Engineering a nanobody against a DUF1127 protein

The target is a DUF1127 domain-containing protein from Tropicimonas.

Target sequence: MAMNDVALGTLPGVSPLRTLRANFADWRRRRAIFWQTYRELDSMSDRELADLRMCRADFYYLAKCKAEAAV

Starting nanobody sequence: QVQLQESGGGLVQPGGSLRLSCAASGRISSLYIMGWFRQAPGKGREFVASISWSDGSTDYTDSVKGRFTISRDNAKNTMYLQMNNLKPEDTATYYCARQAAALAGLPWGRYAHWGQGTQVTVSS

Predicted starting complex, target first:
């Protein structure tokens, strides 16, 4: 998919460089939330997971959902 | 298997106060968020308040803000709901439950381990 200069340069009061910087900051934040969520889920015992009706097979998906919901 | 037991419900006049307790049969991990829910006759369960077991952060539904206070006692594995200025619309069976703190903010019903409930009735 080709991105044209008009899409990057037409936002009011926003330079292309500031937009790229903001997108990178959002990506870093989502990535951090993903791994924090995954590690927290992975730290739970099998008994704790059973109490919450959770299984380890869902951790990746759940961490992804949590990271996407944050921004 | 950990069980949650609610207590402290009763009959009270409008403007009165009650304090509900939710005792866990075992240690509550810092990995949990604990919550209070209520269910009026003929209606679904609705969220009332929650508290993070790790740092004590709280959240409340709008209709109870300023009147209800959720708190915890880590040593007793117990959370509390102080209900002040009670109104007839607060009449319900109150339940406690818990969820994984990692999933806080997601809109799914990830709360589990529901107690038996305690009846709160507010009538003139």
């Amino acid at each position: 998919m080709a991105m044209n200069d008009v899409a990057l340069g037409t936002l009011p009061g926003v330079s292309p460089l500031r937009t790229l910087r903001a997108n990178f900051a959002d990506w870093r934040r989502r990535r951090a939330i993903f791994w924090q969520t995954y590690r927290e889920l992975d730290s739970m015992s099998d008994r704790e997971l059973a109490d919450l009706r959770m299984c380890r097979a869902d951790f990746y998906y759940l961490a992804k959902c949590k990271a996407e919901a944050a921004v | 298997q950990v069980q949650l037991q609610e207590s402290g419900g009763g009959l009270v006049q409008p403007g009165g106060s009650l304090r509900l307790s939710c005792a866990a049969s075992g240690r509550i991990s810092s990995l949990y968020i604990m919550g209070w829910f209520r269910q009026a006759p003929g209606k679904g369960r609705e969220f009332v308040a929650s508290i993070s077991w790790s740092d004590g952060s709280t959240d409340y539904t709008d209709s109870v803000k300023g009147r209800f206070t959720i708190s915890r006692d880590n040593a007793k594995n117990t959370m509390y709901l102080q209900m002040n200025n009670l109104k007839p619309e607060d009449t319900a069976t109150y339940y406690c439950a818990r969820q994984a703190a990692a999933l806080a903010g997601l809109p799914w019903g990830r709360y589990a381990h529901w107690g038996q409930g305690t009846q709160v009735t507010v009538s003139s």

Every structure and change in binding described here is predicted by computation rather than measured.

The first design carries Q99I in the nanobody's CDR3 (numbering is sequential along each chain) and is predicted to improve binding. Q99 only grazes target L52, and isoleucine makes no lasting contact, so the benefit is probably indirect. Binder Y32 gains a hydrogen bond to target E48, and binder L106 and Y111 settle against target C65 and M54, although binder A100 leaves target M44. This becomes the working design.

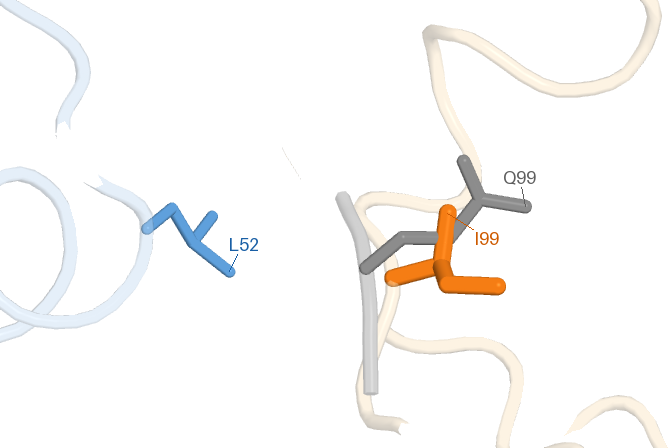
Q99I beside target L52, with the old side chain gray, the new one orange and the target blue. Dashes in these pictures mark polar contacts in a single prediction; a bond that most other predictions lack is treated as absent in the text.

Y32R/L106W, spanning CDR1 and CDR3, is predicted to impair binding severely. Y32 lies against target M44, E48 and L52, and L106 against target C65 and K66. The variant cannot be placed reliably on the target, and the blame cannot be divided between its swaps.

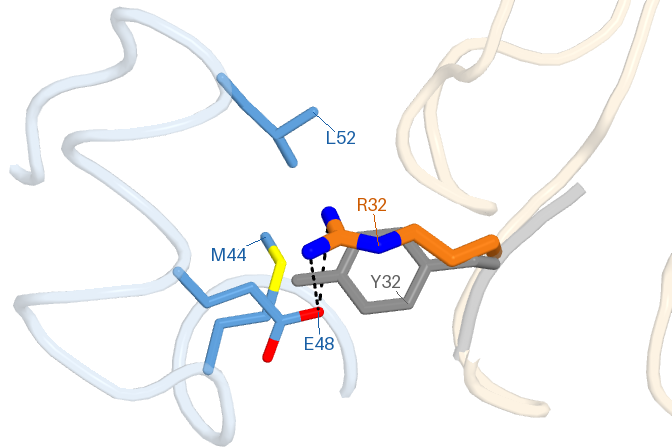
Y32R with target M44, E48 and L52.

The pair Y32W/R110S is predicted to be deleterious. Tryptophan is bulkier than tyrosine and lacks its hydroxyl, while serine replaces a CDR3 arginine that just brushes target L52 and R53. With no dependable model of the complex, the cause stays open.

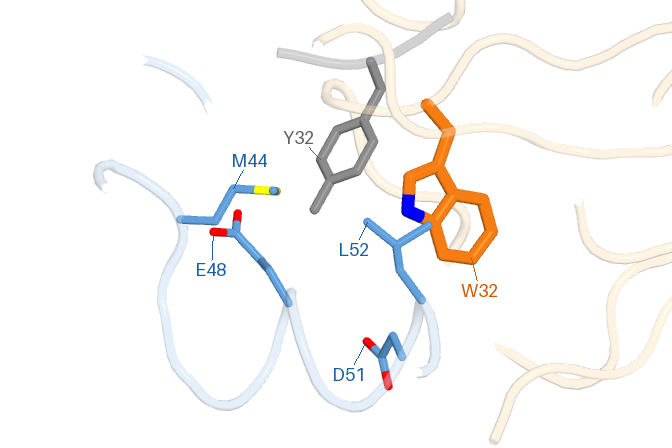
Y32W with target M44, E48, D51 and L52.

R110L is predicted to improve binding greatly. Leucine makes no persistent contact with the target, but the nanobody shifts. Binder S29 now touches and hydrogen bonds to target E48, and binder Y32 moves its hydrogen bond to that residue's backbone while leaving target M44. Binder R98 loses its salt bridge to target D51. Removing a positive charge near target R53 may permit this arrangement, though the contacts alone do not explain so large a gain. The swap joins the working design.

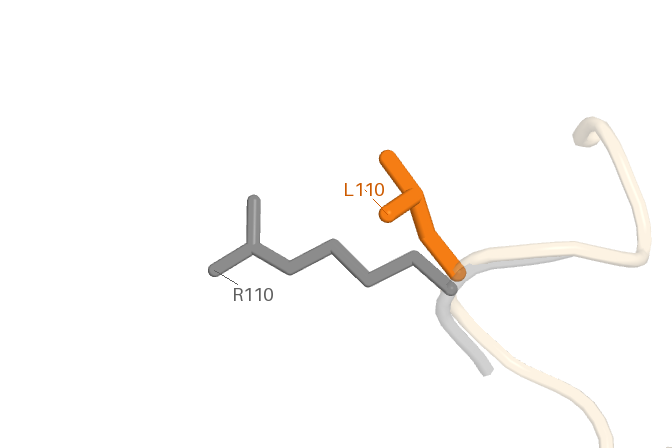
R110L, with the old binder laid onto the new pose and no target residue close enough to draw.

With I28T/Y32F in CDR1, the prediction is impaired binding. Neither residue at position 28 engages the target. F32 still rests on target E48, D51 and L52, but the tyrosine's hydrogen bonds to the E48 backbone and D51 are gone, as is one from binder H113 to target R53. The missing hydroxyl is a plausible cause, although the swaps are not separated.

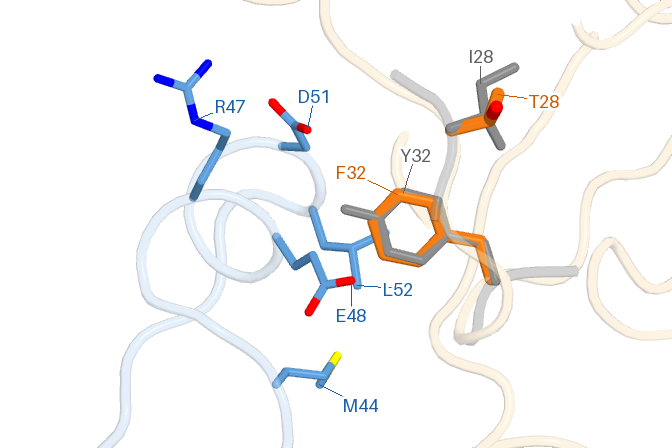
Y32F and I28T with target M44, R47, E48, D51 and L52.

L31M/A100D is predicted to be strongly deleterious. L31 in CDR1 and A100 in CDR3 both touch target M44 in the working design, and the variant has no trustworthy placement. Burying aspartate beside methionine could be costly, but L31M may also contribute.

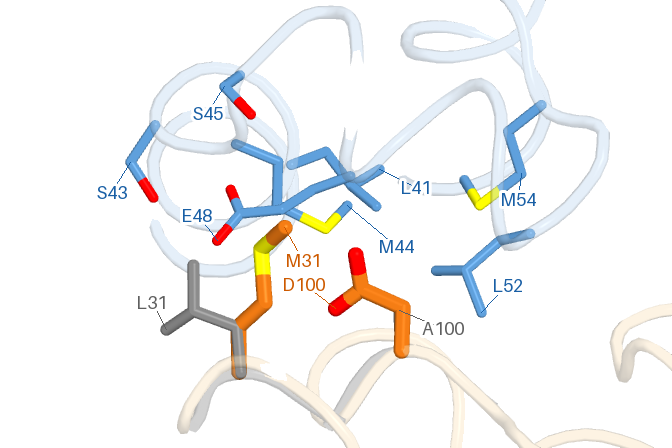
A100D and L31M laid onto the earlier pose, with target L41, S43, M44, S45, E48, L52 and M54.

Two CDR3 swaps, A102H/L106W, are predicted to impair binding greatly. A102 fits against target E40 and L41 and makes a backbone hydrogen bond to target K66, which binder L106 also touches. Both replacements are larger and may crowd these helical surfaces, though no reliable structure emerges to show it.

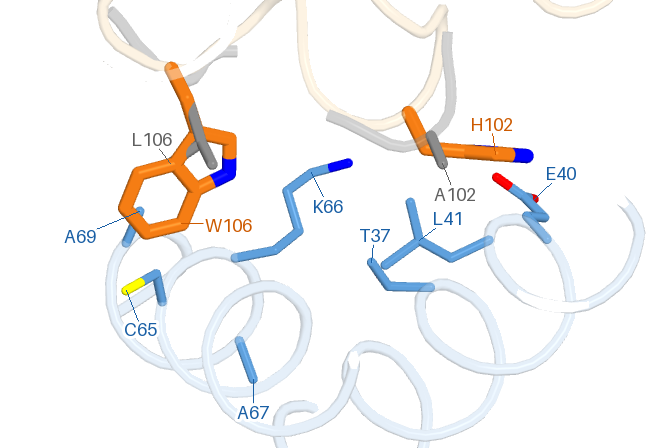
A102H and L106W laid onto the earlier pose, with target T37, E40, L41, C65, K66, A67 and A69.

For Y111G in CDR3, the predicted effect is strongly deleterious. The tyrosine leans on target L62, whereas glycine only skims target M54. Binder Y32 trades target D51 for M44, and binder L110 reaches target C65. These adjustments apparently cannot replace the ring's hydrophobic cover, and glycine may also loosen the loop.

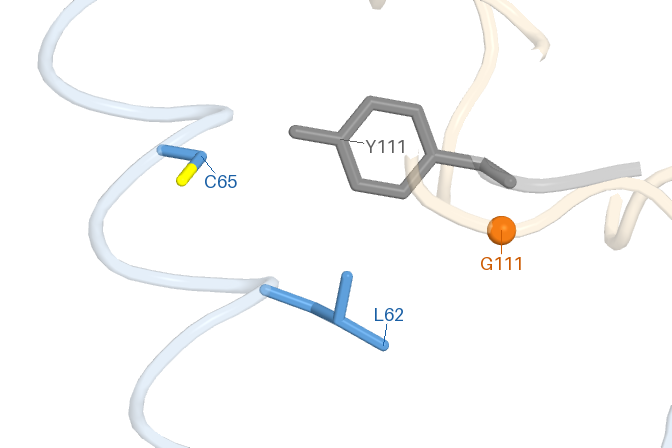
Y111G with target L62 and C65.

L106F is predicted to impair binding sharply. Leucine nestles against target C65 and K66, but with phenylalanine no convincing complex is found. Since both are hydrophobic, size or shape is the likely problem, which also fits the designs containing L106W.

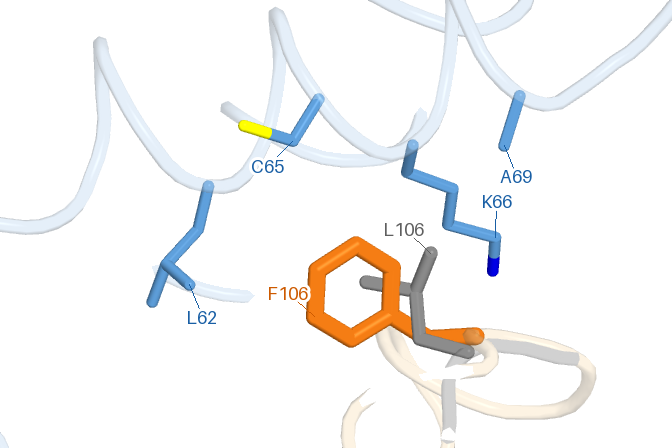
L106F with target L62, C65, K66 and A69.

The design with L31K/G109E is predicted to improve binding. Where L31 touches only target M44, lysine keeps that contact, lies along target S43, hydrogen bonds to its backbone and forms a salt bridge with target E48. A hydrocarbon stem with a charged tip suits this mixed nonpolar and acidic patch. Position 109 in CDR3 has no stable contact before or after. The contacts point to K31, but neither swap is tested alone, and both enter the working design.

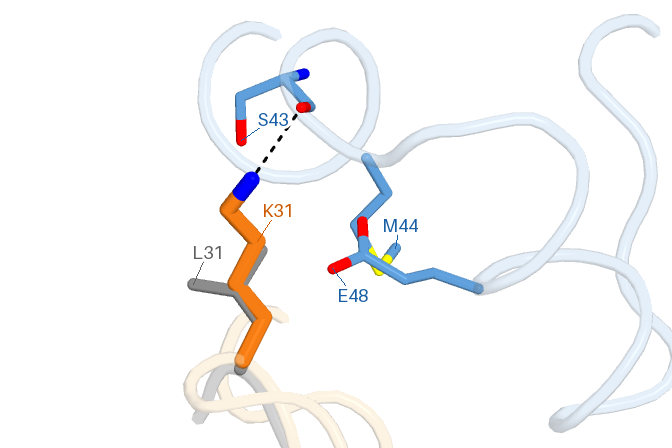
L31K with target S43, M44 and E48.

L106N is predicted to be highly deleterious. Leucine lies against target K66, while asparagine scarcely reaches it, and binder R27 loses a backbone hydrogen bond to target R47. A polar amide is probably a poor partner for the hydrocarbon part of that lysine.

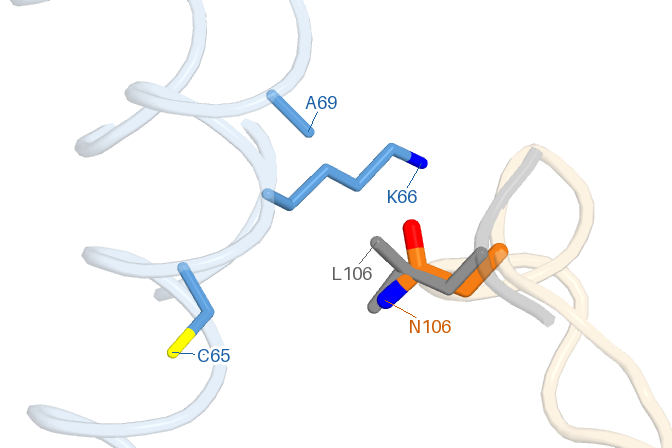
L106N with target C65, K66 and A69.

Combining Y32L/I99R is predicted to impair binding severely. L32 retains target L52 but gives up the packing and hydrogen bonds with target E48 and D51. R99, like isoleucine, only grazes target L52. Binder V2 gains contact with target D51, while binder R27 loses its bond to target R47 and binder H113 no longer rests on target R53. Either swap could contribute.

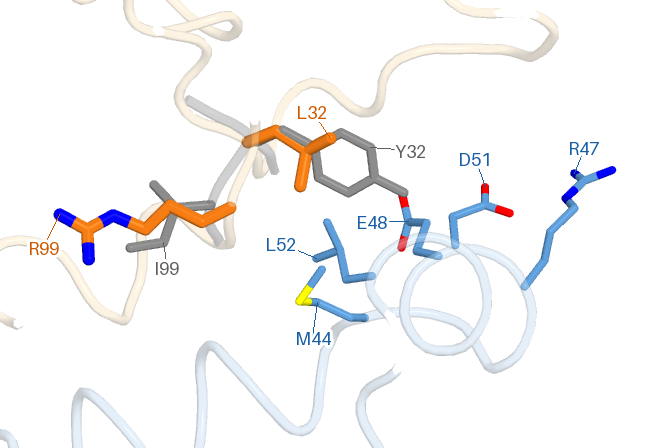
Y32L and I99R with target M44, R47, E48, D51 and L52.

A strongly deleterious effect is predicted for A100Y. The alanine methyl sits against target M44, and the tyrosine variant finds no well-defined position on the target. There may simply be no room for a ring here.

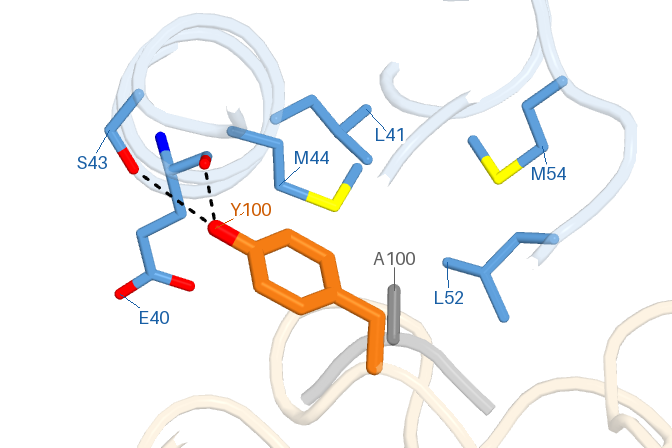
A100Y with target E40, L41, S43, M44, L52 and M54.

In CDR1, S29F is predicted to impair binding greatly. Phenylalanine touches target E48 and L52 but cannot keep serine's hydrogen bond to E48. Binder Y32 also stops packing against target E48 and D51, and the bond from binder R27 to target R47 disappears, suggesting that the ring displaces its neighbors.

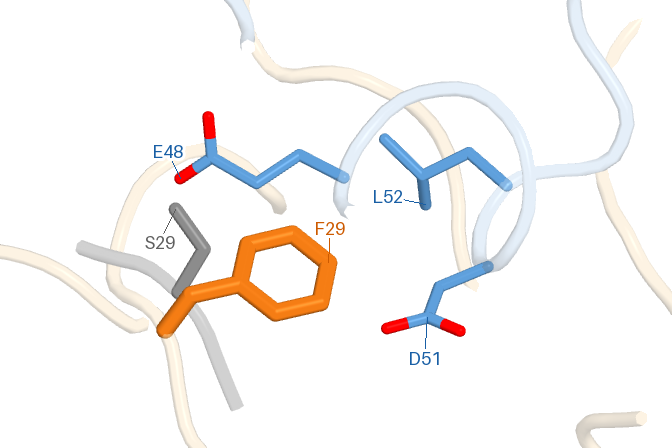
S29F with target E48, D51 and L52.

I99P is predicted to be very deleterious. Both residues make only glancing contact with target L52. Binder L110 gains target C65, but binder R27, S29 and Y32 lose interactions with target R47, E48 and D51, respectively. Proline's constrained backbone may reshape CDR3 and thereby disturb CDR1.

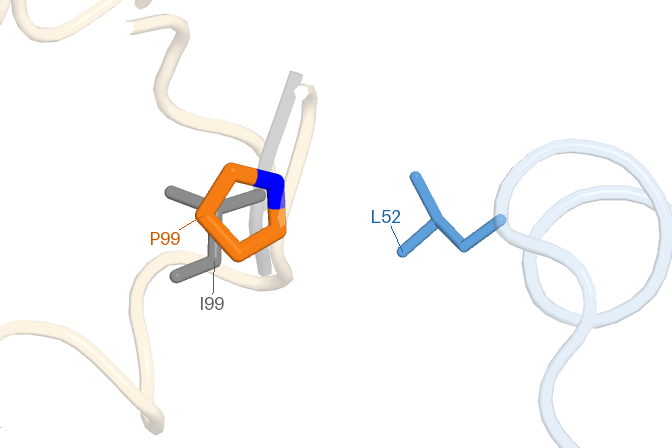
I99P beside target L52.

On its own, Y32L is predicted to impair binding. Leucine again keeps only target L52, lacking the reach and hydroxyl to bond with target E48 and D51, and binder R27 loses its bond to target R47. The penalty is smaller than for Y32L/I99R, which suggests that I99R adds harm in that pair.

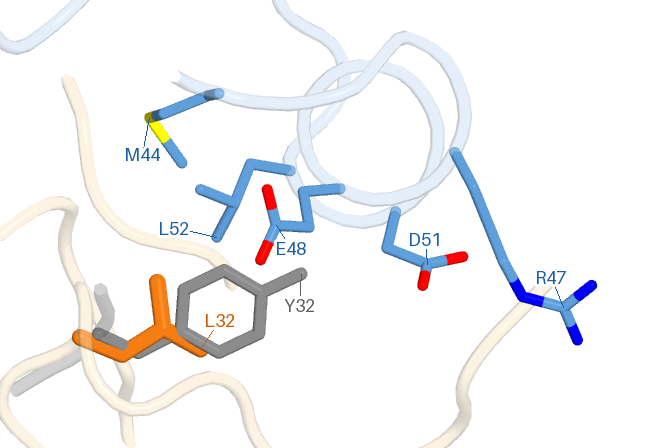
Y32L with target M44, R47, E48, D51 and L52.

R27K in CDR1 is predicted to be neutral. The hydrogen bond to target R47 comes from the binder's backbone and survives, which probably explains the tolerance. The working design keeps R27.

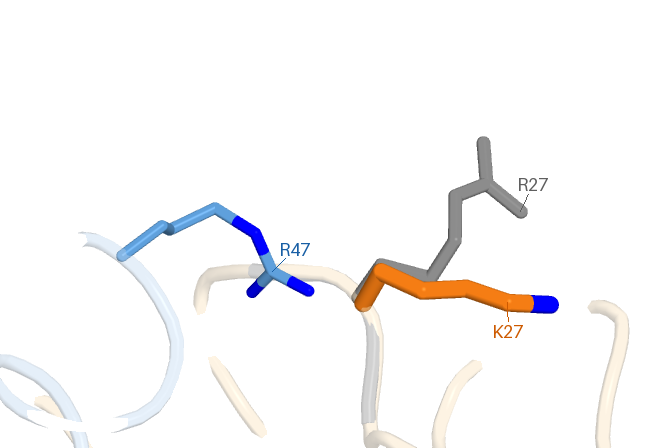
R27K beside target R47.

The best design is Q99I/R110L/L31K/G109E, which has a confidently modelled interface and is predicted to bind far better than the starting nanobody.

Final sequence: QVQLQESGGGLVQPGGSLRLSCAASGRISSKYIMGWFRQAPGKGREFVASISWSDGSTDYTDSVKGRFTISRDNAKNTMYLQMNNLKPEDTATYYCARIAAALAGLPWELYAHWGQGTQVTVSS

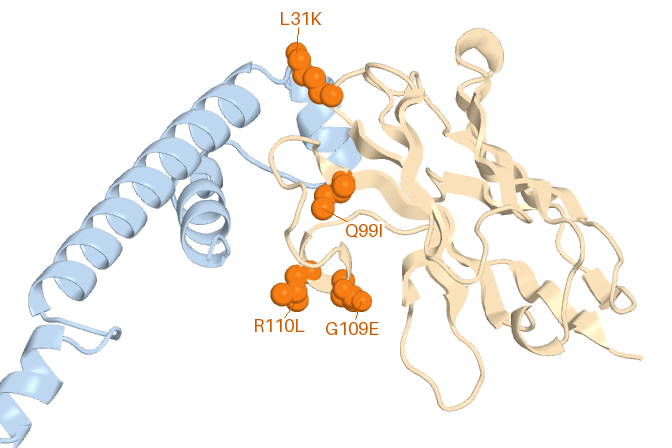
The final complex, with the target pale blue, the binder pale orange and side chains that differ from the start as orange spheres.

The predictions favor a binder that meets the acidic target residues E48 and D51 with polar groups from CDR1: a small hydrogen-bonding serine at 29, a long, positive lysine at 31, and tyrosine at 32, whose ring also covers target L52. Binder R98 and H113 extend this region across target D51 to R53, while position 27 works through its backbone and accepts arginine or lysine.

In CDR3, they favor closely fitted nonpolar side chains. Binder A100 and A102 stay small against target M44, E40 and L41, binder L103 covers target L41, M54 and L62, and binder Y111 adds a ring against L62. Target K66 is held by binder L106 and the backbones of A102 and A104. Isoleucine at 99 and leucine at 110 are preferred despite little direct contact.

The changes to avoid, on these predictions, are bulky rings at binder positions 29, 100 and 106, a polar amide at 106, proline at 99, glycine at 111, and replacement of Y32. Aspartate at 100, histidine at 102 and arginine at 99 are also suspect, though each appears only alongside another swap.